Nanobody edits against a YokE-like PH domain-containing protein

The surface covered by this nanobody was a mostly helical patch on a YokE-like PH domain-containing protein from Arcobacteraceae, with hydrophobic side chains set among charged ones and a strand along one side. All structures and binding effects described here were computed, and none was measured.

Target sequence: MKRTAFEKDSNSPLAELFLTVRDYVKICIGNNVIEKQNENTTTFFTKDGGYCYIKAYDEYIHIGWLRGKHLKDKYSLLSGTAKTIRGQKIVCFDKTTRETIRYYVEQTVMFLIEYNELKKIRNHIKNKIQLSL

Starting nanobody sequence: QVQLVESGGGLVQAGGSLRLSCAASGFTVSSRMVGWYRQAPGKQRELVAAIFRNGDAYYADFVEGRFTISRGNAKNTVYLQMNSLSVEDTAVYYCATEEQYRGGTTETYWGQGTQVTVSS

Co-folded model of the target and the binder:
Amino acid sequence: MKRTAFEKDSNSPLAELFLTVRDYVKICIGNNVIEKQNENTTTFFTKDGGYCYIKAYDEYIHIGWLRGKHLKDKYSLLSGTAKTIRGQKIVCFDKTTRETIRYYVEQTVMFLIEYNELKKIRNHIKNKIQLSL
Amino acid sequence: QVQLVESGGGLVQAGGSLRLSCAASGFTVSSRMVGWYRQAPGKQRELVAAIFRNGDAYYADFVEGRFTISRGNAKNTVYLQMNSLSVEDTAVYYCATEEQYRGGTTETYWGQGTQVTVSS
């Protein structure tokens, strides 16, 4: 059987930090969080959309914010050149780091609310066009 | 087998205090996150406080400094000290922890709950 990224990361040298960051991300997202674990990533969603993935590297935990390009980056901690995903490096689990993770989760919530409201409007307009045909 | 047993609930007047205990077996309370949740009638279960494996605490905003989560590793127990209680704190209180299985499946273990009733 293929190992999941979670199995690899939770047995890595940074396993304690990885698991603690995972626990906190899930708390920030809330009770409706959906965790998906595959060969490549540990990723967090709600029914409203995707938030982030986490991965352990040799010297840090990587949080990949799936909507990262669209987030207000008040802490200037997001990096990368992908179309939408932006990375945050976590080297310790302290109060400052917790504040930044909570902030990017909250920014993702705000984005997903707006995104899903626009999607409803587009679908309503589409349905009115269909009925007029 | 993971088991969690809550105790310390009861009837208390507004402004009063209670200390809840969550006795754990089948795991060490410092080896994973343990959370206190509550559920009032007709409401969804909500996180009140959590203690992380490193000993740091998280509190929901509505706690507003009134509650303190802690653990006694020698007794393998997690505590919730609740001060300045109000009628809005009336709920069944549960402790919970998560078990991670191979292949990415997780399971949450809940205690049976302890009733906290705050009278005005």

Residues were numbered sequentially along each chain, not by an antibody scheme. Each mutant was made from and compared with the reference, the best design up to that point, initially the starting nanobody.

The first mutant, Met33Glu, changed a CDR1 residue that lay against target Asp23 and Ile27. Predicted binding was greatly reduced. No reliable pose emerged, plausibly because the edit removed a hydrophobic contact and put a negative charge beside Asp23.

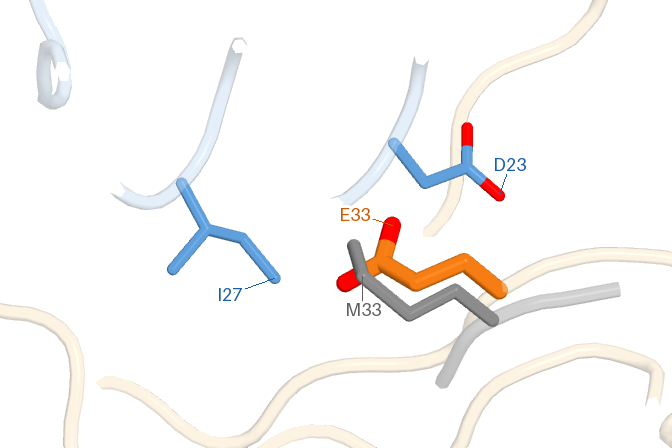
Met33Glu near target Asp23 and Ile27, with the old side chain gray, the new one orange and target residues blue. Here and below, any dashes link polar atoms that lie close in one sampled model; the text goes by what most predictions agree on, which may be fewer bonds.

Met33His offered the same two target residues a ring in place of methionine. This mutant was far less likely to bind, by the model, and could not be placed with confidence. Histidine, rigid and polar, probably could not follow the surface of Ile27 as flexible, nonpolar methionine did.

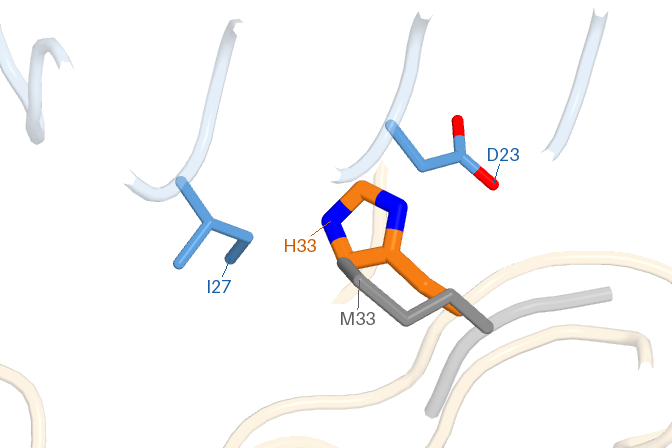
Met33His beside target Asp23 and Ile27.

Phe52Trp/Arg102Tyr replaced a CDR2 phenylalanine nestled among target Thr20, Asp23, Tyr24, Ile27 and Phe93, and a CDR3 arginine that grazed target Glu7. The predicted effect was strongly negative, with no dependable pose. The larger indole may have overfilled the phenylalanine's site, although the edits were not separated.

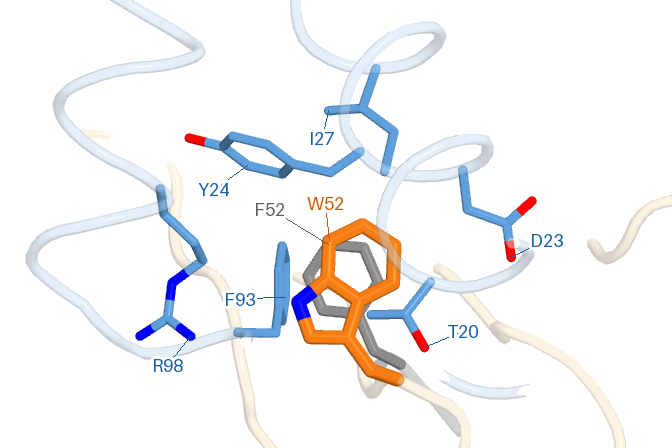
Phe52Trp among target Thr20, Asp23, Tyr24, Ile27, Phe93 and Arg98.

Arg53Ala/Asn54Asp altered two CDR2 neighbors. Arg53 lay against target Glu16 and Leu19 and formed a salt bridge with Asp23, while Asn54 brushed target Glu16 and Phe93. The pair was predicted to destabilize the complex severely, leaving its geometry uncertain. Losing side-chain bulk while making the loop more negative may have been too much beside these target acids.

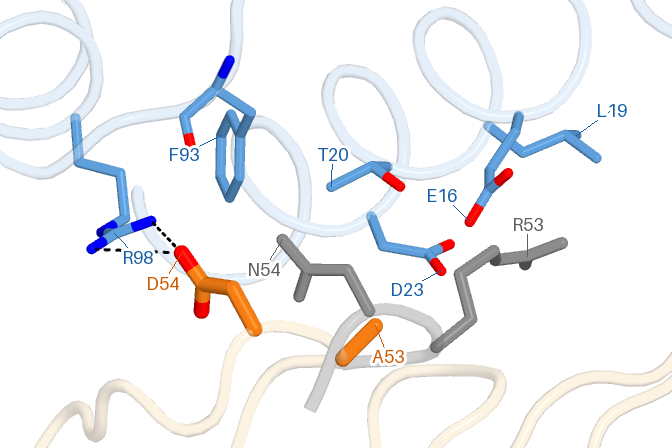
Arg53Ala/Asn54Asp with target Glu16, Leu19, Thr20, Asp23, Phe93 and Arg98.

Asp56Glu/Arg102Asn lengthened the CDR2 acid that paired with target Arg98 and replaced the binder arginine near target Glu7. Predicted binding was essentially unchanged, and the reference stayed. Glu56 kept the salt bridge and Asn102 only skimmed target Glu7 and Gln37, so the interface chemistry appeared much the same.

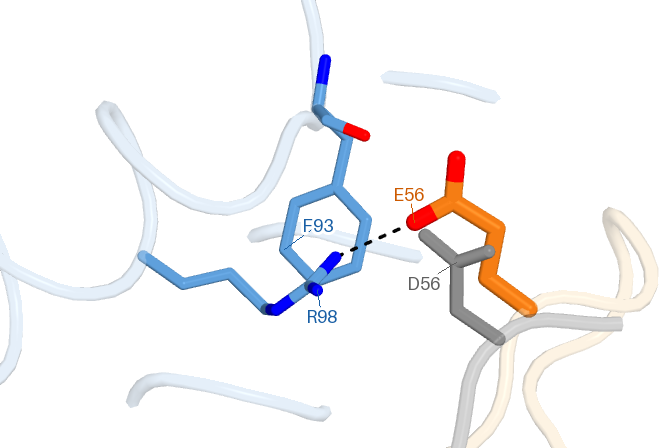
Asp56Glu beside target Phe93 and Arg98.

Glu98Leu removed a CDR3 carboxylate that bridged to target Arg22 and Lys26 but also sat near the like charge of target Glu35. The mutant was predicted to bind far more weakly. It had no trustworthy pose, suggesting that the salt bridges were worth much more than any relief from repulsion.

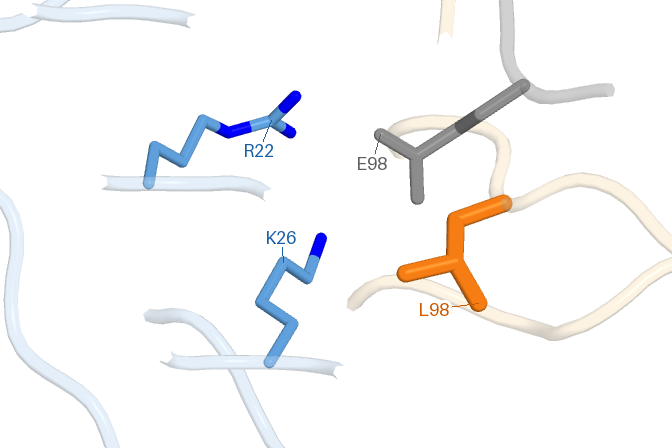
Glu98Leu facing target Arg22 and Lys26.

Asp56Trp/Thr106Gln exchanged the acid paired with target Arg98 and a CDR3 threonine in faint contact with target Arg22 and Glu35. Predicted binding improved, and this mutant became the reference. Trp56 rested on target Tyr24, Phe93 and Arg98, while Gln106 lay along target Glu35 and Gln37 and made a backbone-to-backbone hydrogen bond with Glu35. Binder Arg53 switched its salt bridge from target Asp23 to Glu16, and binder Phe52 and Gln100 lost their packing against target Phe93 and Phe6, respectively. Covering an aromatic patch with the indole could explain the gain, but either edit might have contributed.

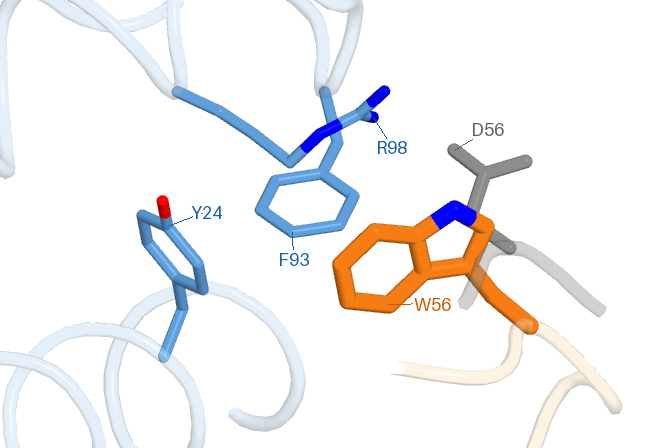
Asp56Trp with target Tyr24, Phe93 and Arg98.

Arg102Asp reversed the charge of a binder residue that now just reached target Gln37. The predicted effect was about neutral, and the edit was not kept. Aspartate made the same marginal contact, as might be expected at the rim of an interface.

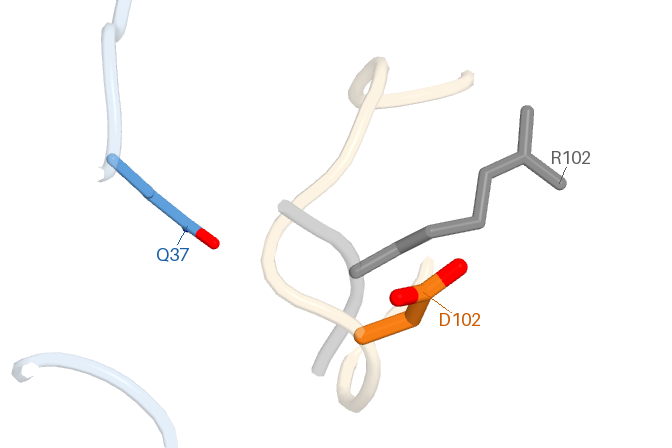
Arg102Asp near target Gln37.

Asn54Asp, this time alone, changed a CDR2 residue that lightly touched target Thr20. The mutant was predicted to bind more tightly and became the reference. Asp54 only grazed target Phe93, against which binder Phe52 settled again, while binder Arg53 lost its bridge to target Glu16 and binder Gln106 its packing on target Glu35. These contacts did not readily explain the gain.

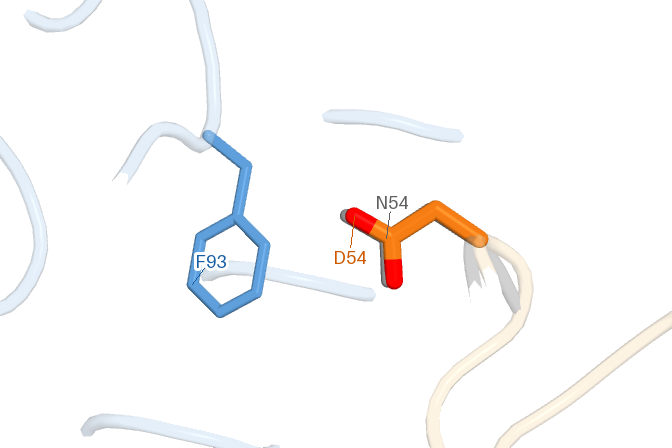
Asn54Asp near target Phe93, with the old binder laid onto the new pose.

Arg53Val/Asp54Asn replaced the arginine resting on target Glu16 and restored the amide at binder position 54, then at the edge of target Phe93. The pair was predicted to stabilize the complex and was carried forward. Val53 sat against target Leu19, and Asn54 against target Glu16 and Thr20. Binder Gln106 regained its packing on target Glu35, while binder Phe52 drew away from target Phe93. A compact hydrophobic residue beside a neutral amide may have fitted the helix better than the charged pair.

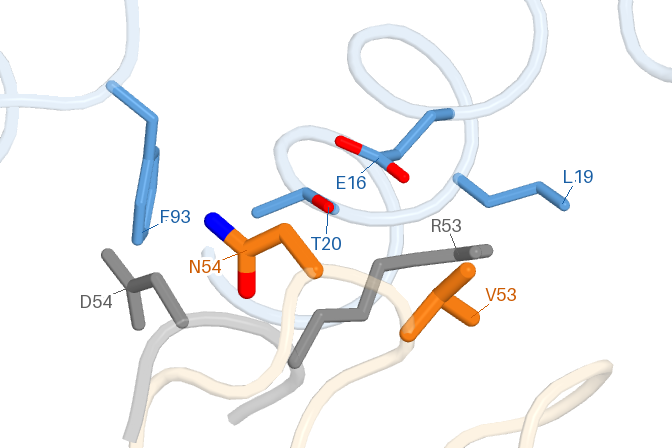
Arg53Val/Asp54Asn with target Glu16, Leu19, Thr20 and Phe93.

Asn54Ser/Trp56Leu shrank both the asparagine on target Glu16 and Thr20 and the tryptophan on target Tyr24, Phe93 and Arg98. Predicted binding was sharply reduced. Ser54 scarcely reached Glu16 and Thr20, and Leu56 only brushed Phe93. Binder Phe52 and Tyr58 picked up target Phe93 and Tyr24, respectively, but binder Met33 came off target Ile27. The smaller side chains probably left CDR2 loosely seated, though this mutant could not apportion the loss.

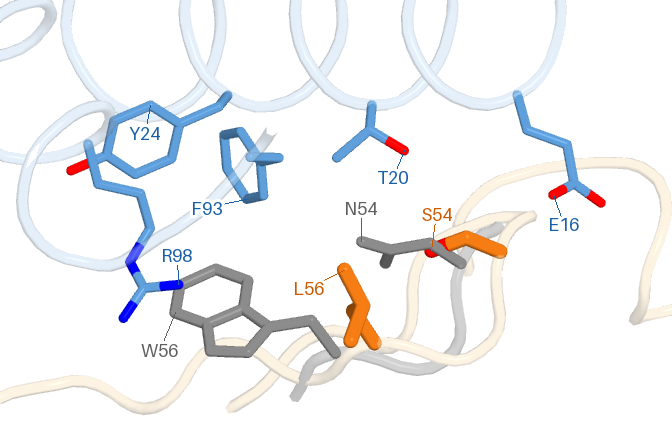
Asn54Ser/Trp56Leu with target Glu16, Thr20, Tyr24, Phe93 and Arg98.

Asn54Ser alone shortened the residue on target Glu16 and Thr20 while leaving binder Trp56 intact. The predicted effect was strongly negative. The nanobody shifted to a different pose, with Ser54 against target Met110 and hydrogen bonded to target Glu114. Serine was thus enough to cause a large predicted loss, perhaps because it lacked the reach shared by asparagine and aspartate.

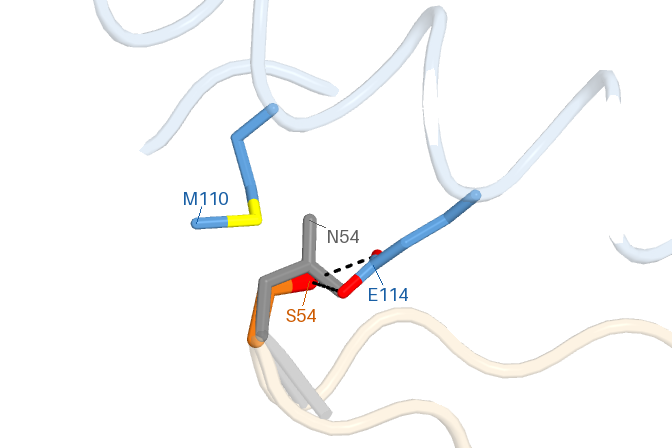
Asn54Ser near target Met110 and Glu114, with the old binder laid onto the new pose.

Phe52Pro/Gly103Asp removed the ring lying on target Thr20, Asp23, Tyr24 and Ile27, and added an acid where CDR3 skimmed target Thr4 and Gln37. By the model, the mutant was much less likely to bind, and no convincing pose was found. Proline probably left a gap and constrained the backbone, though losing the flexible glycine could also have mattered.

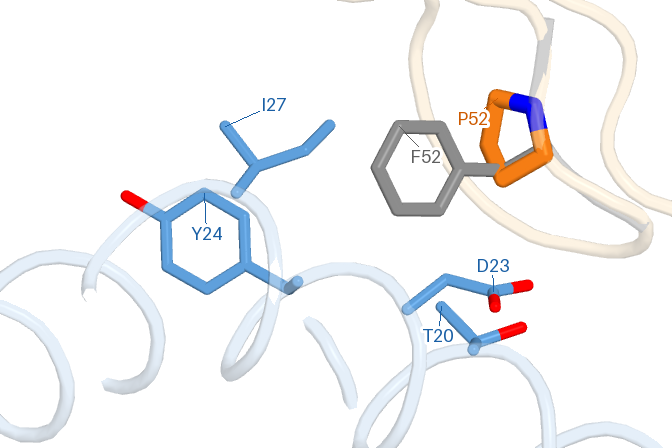
Phe52Pro with target Thr20, Asp23, Tyr24 and Ile27, the mutant laid onto the earlier design's pose.

Trp56Asp/Gln106Gly took away the indole on target Tyr24, Phe93 and Arg98 and the glutamine on target Glu35. Predicted binding was about the same, so the reference was retained. Asp56 made only glancing contact with Phe93 and Arg98, and Gly106 had no consistent partner. However, binder Phe52 recovered target Phe93, and binder Ala57 gained a backbone hydrogen bond to target Arg98. These gains, or the removal of glutamine, may have offset the lost aromatic packing.

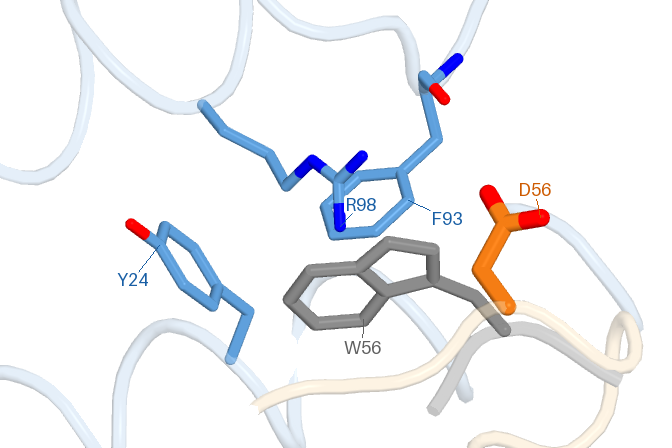
Trp56Asp with target Tyr24, Phe93 and Arg98.

Ser31Lys/Gly104Ala changed a CDR1 serine at the fringe of target Leu19 and a CDR3 glycine whose backbone hydrogen bonded to that of target Gln37. The predicted effect was negligible, and neither edit was kept. Lys31 remained marginal, and Ala104 lost the hydrogen bond, which suggested that this bond contributed little.

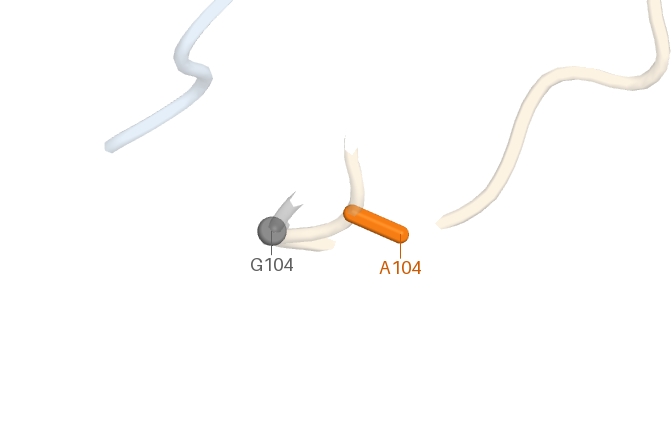
Gly104Ala, with no target residue close enough to be drawn.

Gln106Thr returned the CDR3 residue lying on target Glu35 to its starting identity. The mutant was predicted to bind more tightly and became the reference. Thr106 touched target Arg22, Glu35 and Gln37 only lightly, but binder Gln100 gained a hydrogen bond to target Gln37. The shorter, branched residue may have helped indirectly by positioning the loop. This also hinted that the earlier gain from Asp56Trp/Thr106Gln owed more to tryptophan, although the background differed.

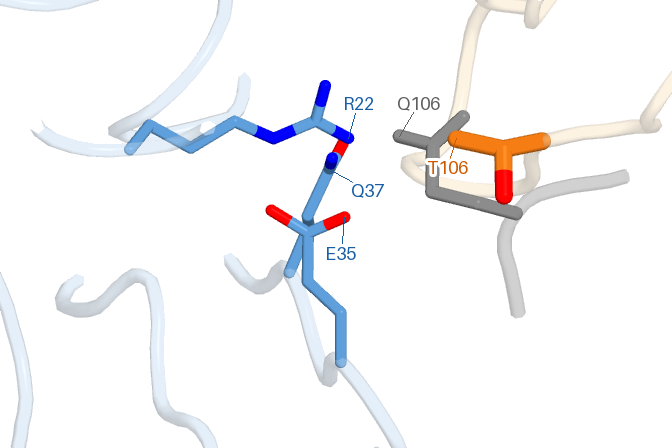
Gln106Thr near target Arg22, Glu35 and Gln37.

Phe52Tyr/Gly104Ser added a hydroxyl to the ring on target Thr20, Asp23, Tyr24 and Ile27, and a side chain to a glycine now just within reach of target Thr4 and Gln37. The pair was predicted to destabilize the complex greatly, and no reliable pose remained. The site may have had no room for a buried hydroxyl, but a cost from serine could not be excluded.

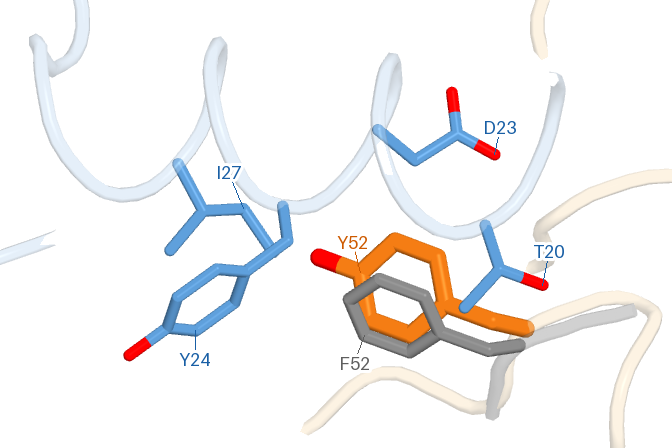
Phe52Tyr with target Thr20, Asp23, Tyr24 and Ile27, the mutant laid onto the earlier design's pose.

The best design overall was the reference produced by Gln106Thr. It differed from the starting nanobody only by Arg53Val/Asp56Trp, yet was far more likely to bind, by the model, and its interface was predicted with confidence.

Final nanobody sequence: QVQLVESGGGLVQAGGSLRLSCAASGFTVSSRMVGWYRQAPGKQRELVAAIFVNGWAYYADFVEGRFTISRGNAKNTVYLQMNSLSVEDTAVYYCATEEQYRGGTTETYWGQGTQVTVSS

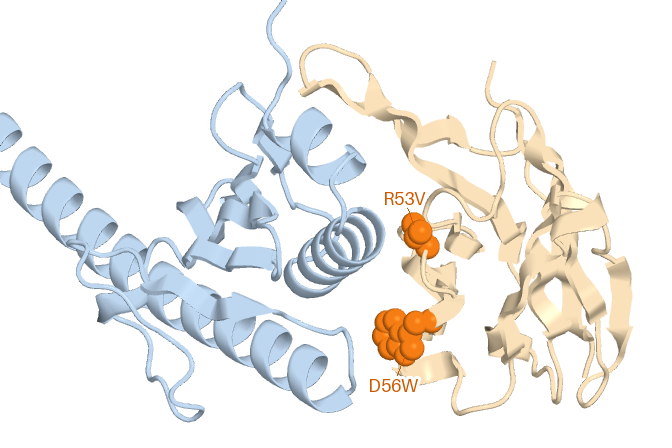
The whole final complex, with the target pale blue, the binder pale orange and the side chains changed by Arg53Val/Asp56Trp as orange spheres.

Taken together, the predictions favored a hydrophobic cluster around target Ile27, supplied by binder Met33, Leu47, Phe52 and Tyr58, of which Leu47 and Tyr58 were never edited. They also favored an acid at binder position 98 facing target Arg22 and Lys26, with binder Gln100 nearby against target Phe6 and Gln37. In CDR2, the preferred combination was valine at 53, asparagine at 54 and tryptophan at 56 over target Tyr24, Phe93 and Arg98, although aspartate served at 54 or 56 in some backgrounds. Threonine was preferred to glutamine at binder position 106, and peripheral positions 31 and 102 tolerated changes of charge.

The binder changes to avoid, by these predictions, were polar replacements for Met33, loss of the acid at 98, serine at 54, and alanine at 53 combined with aspartate at 54. Every mutant that replaced Phe52 also fared far worse in the model, though always with a second edit, so the predictions favored keeping a plain phenyl ring there.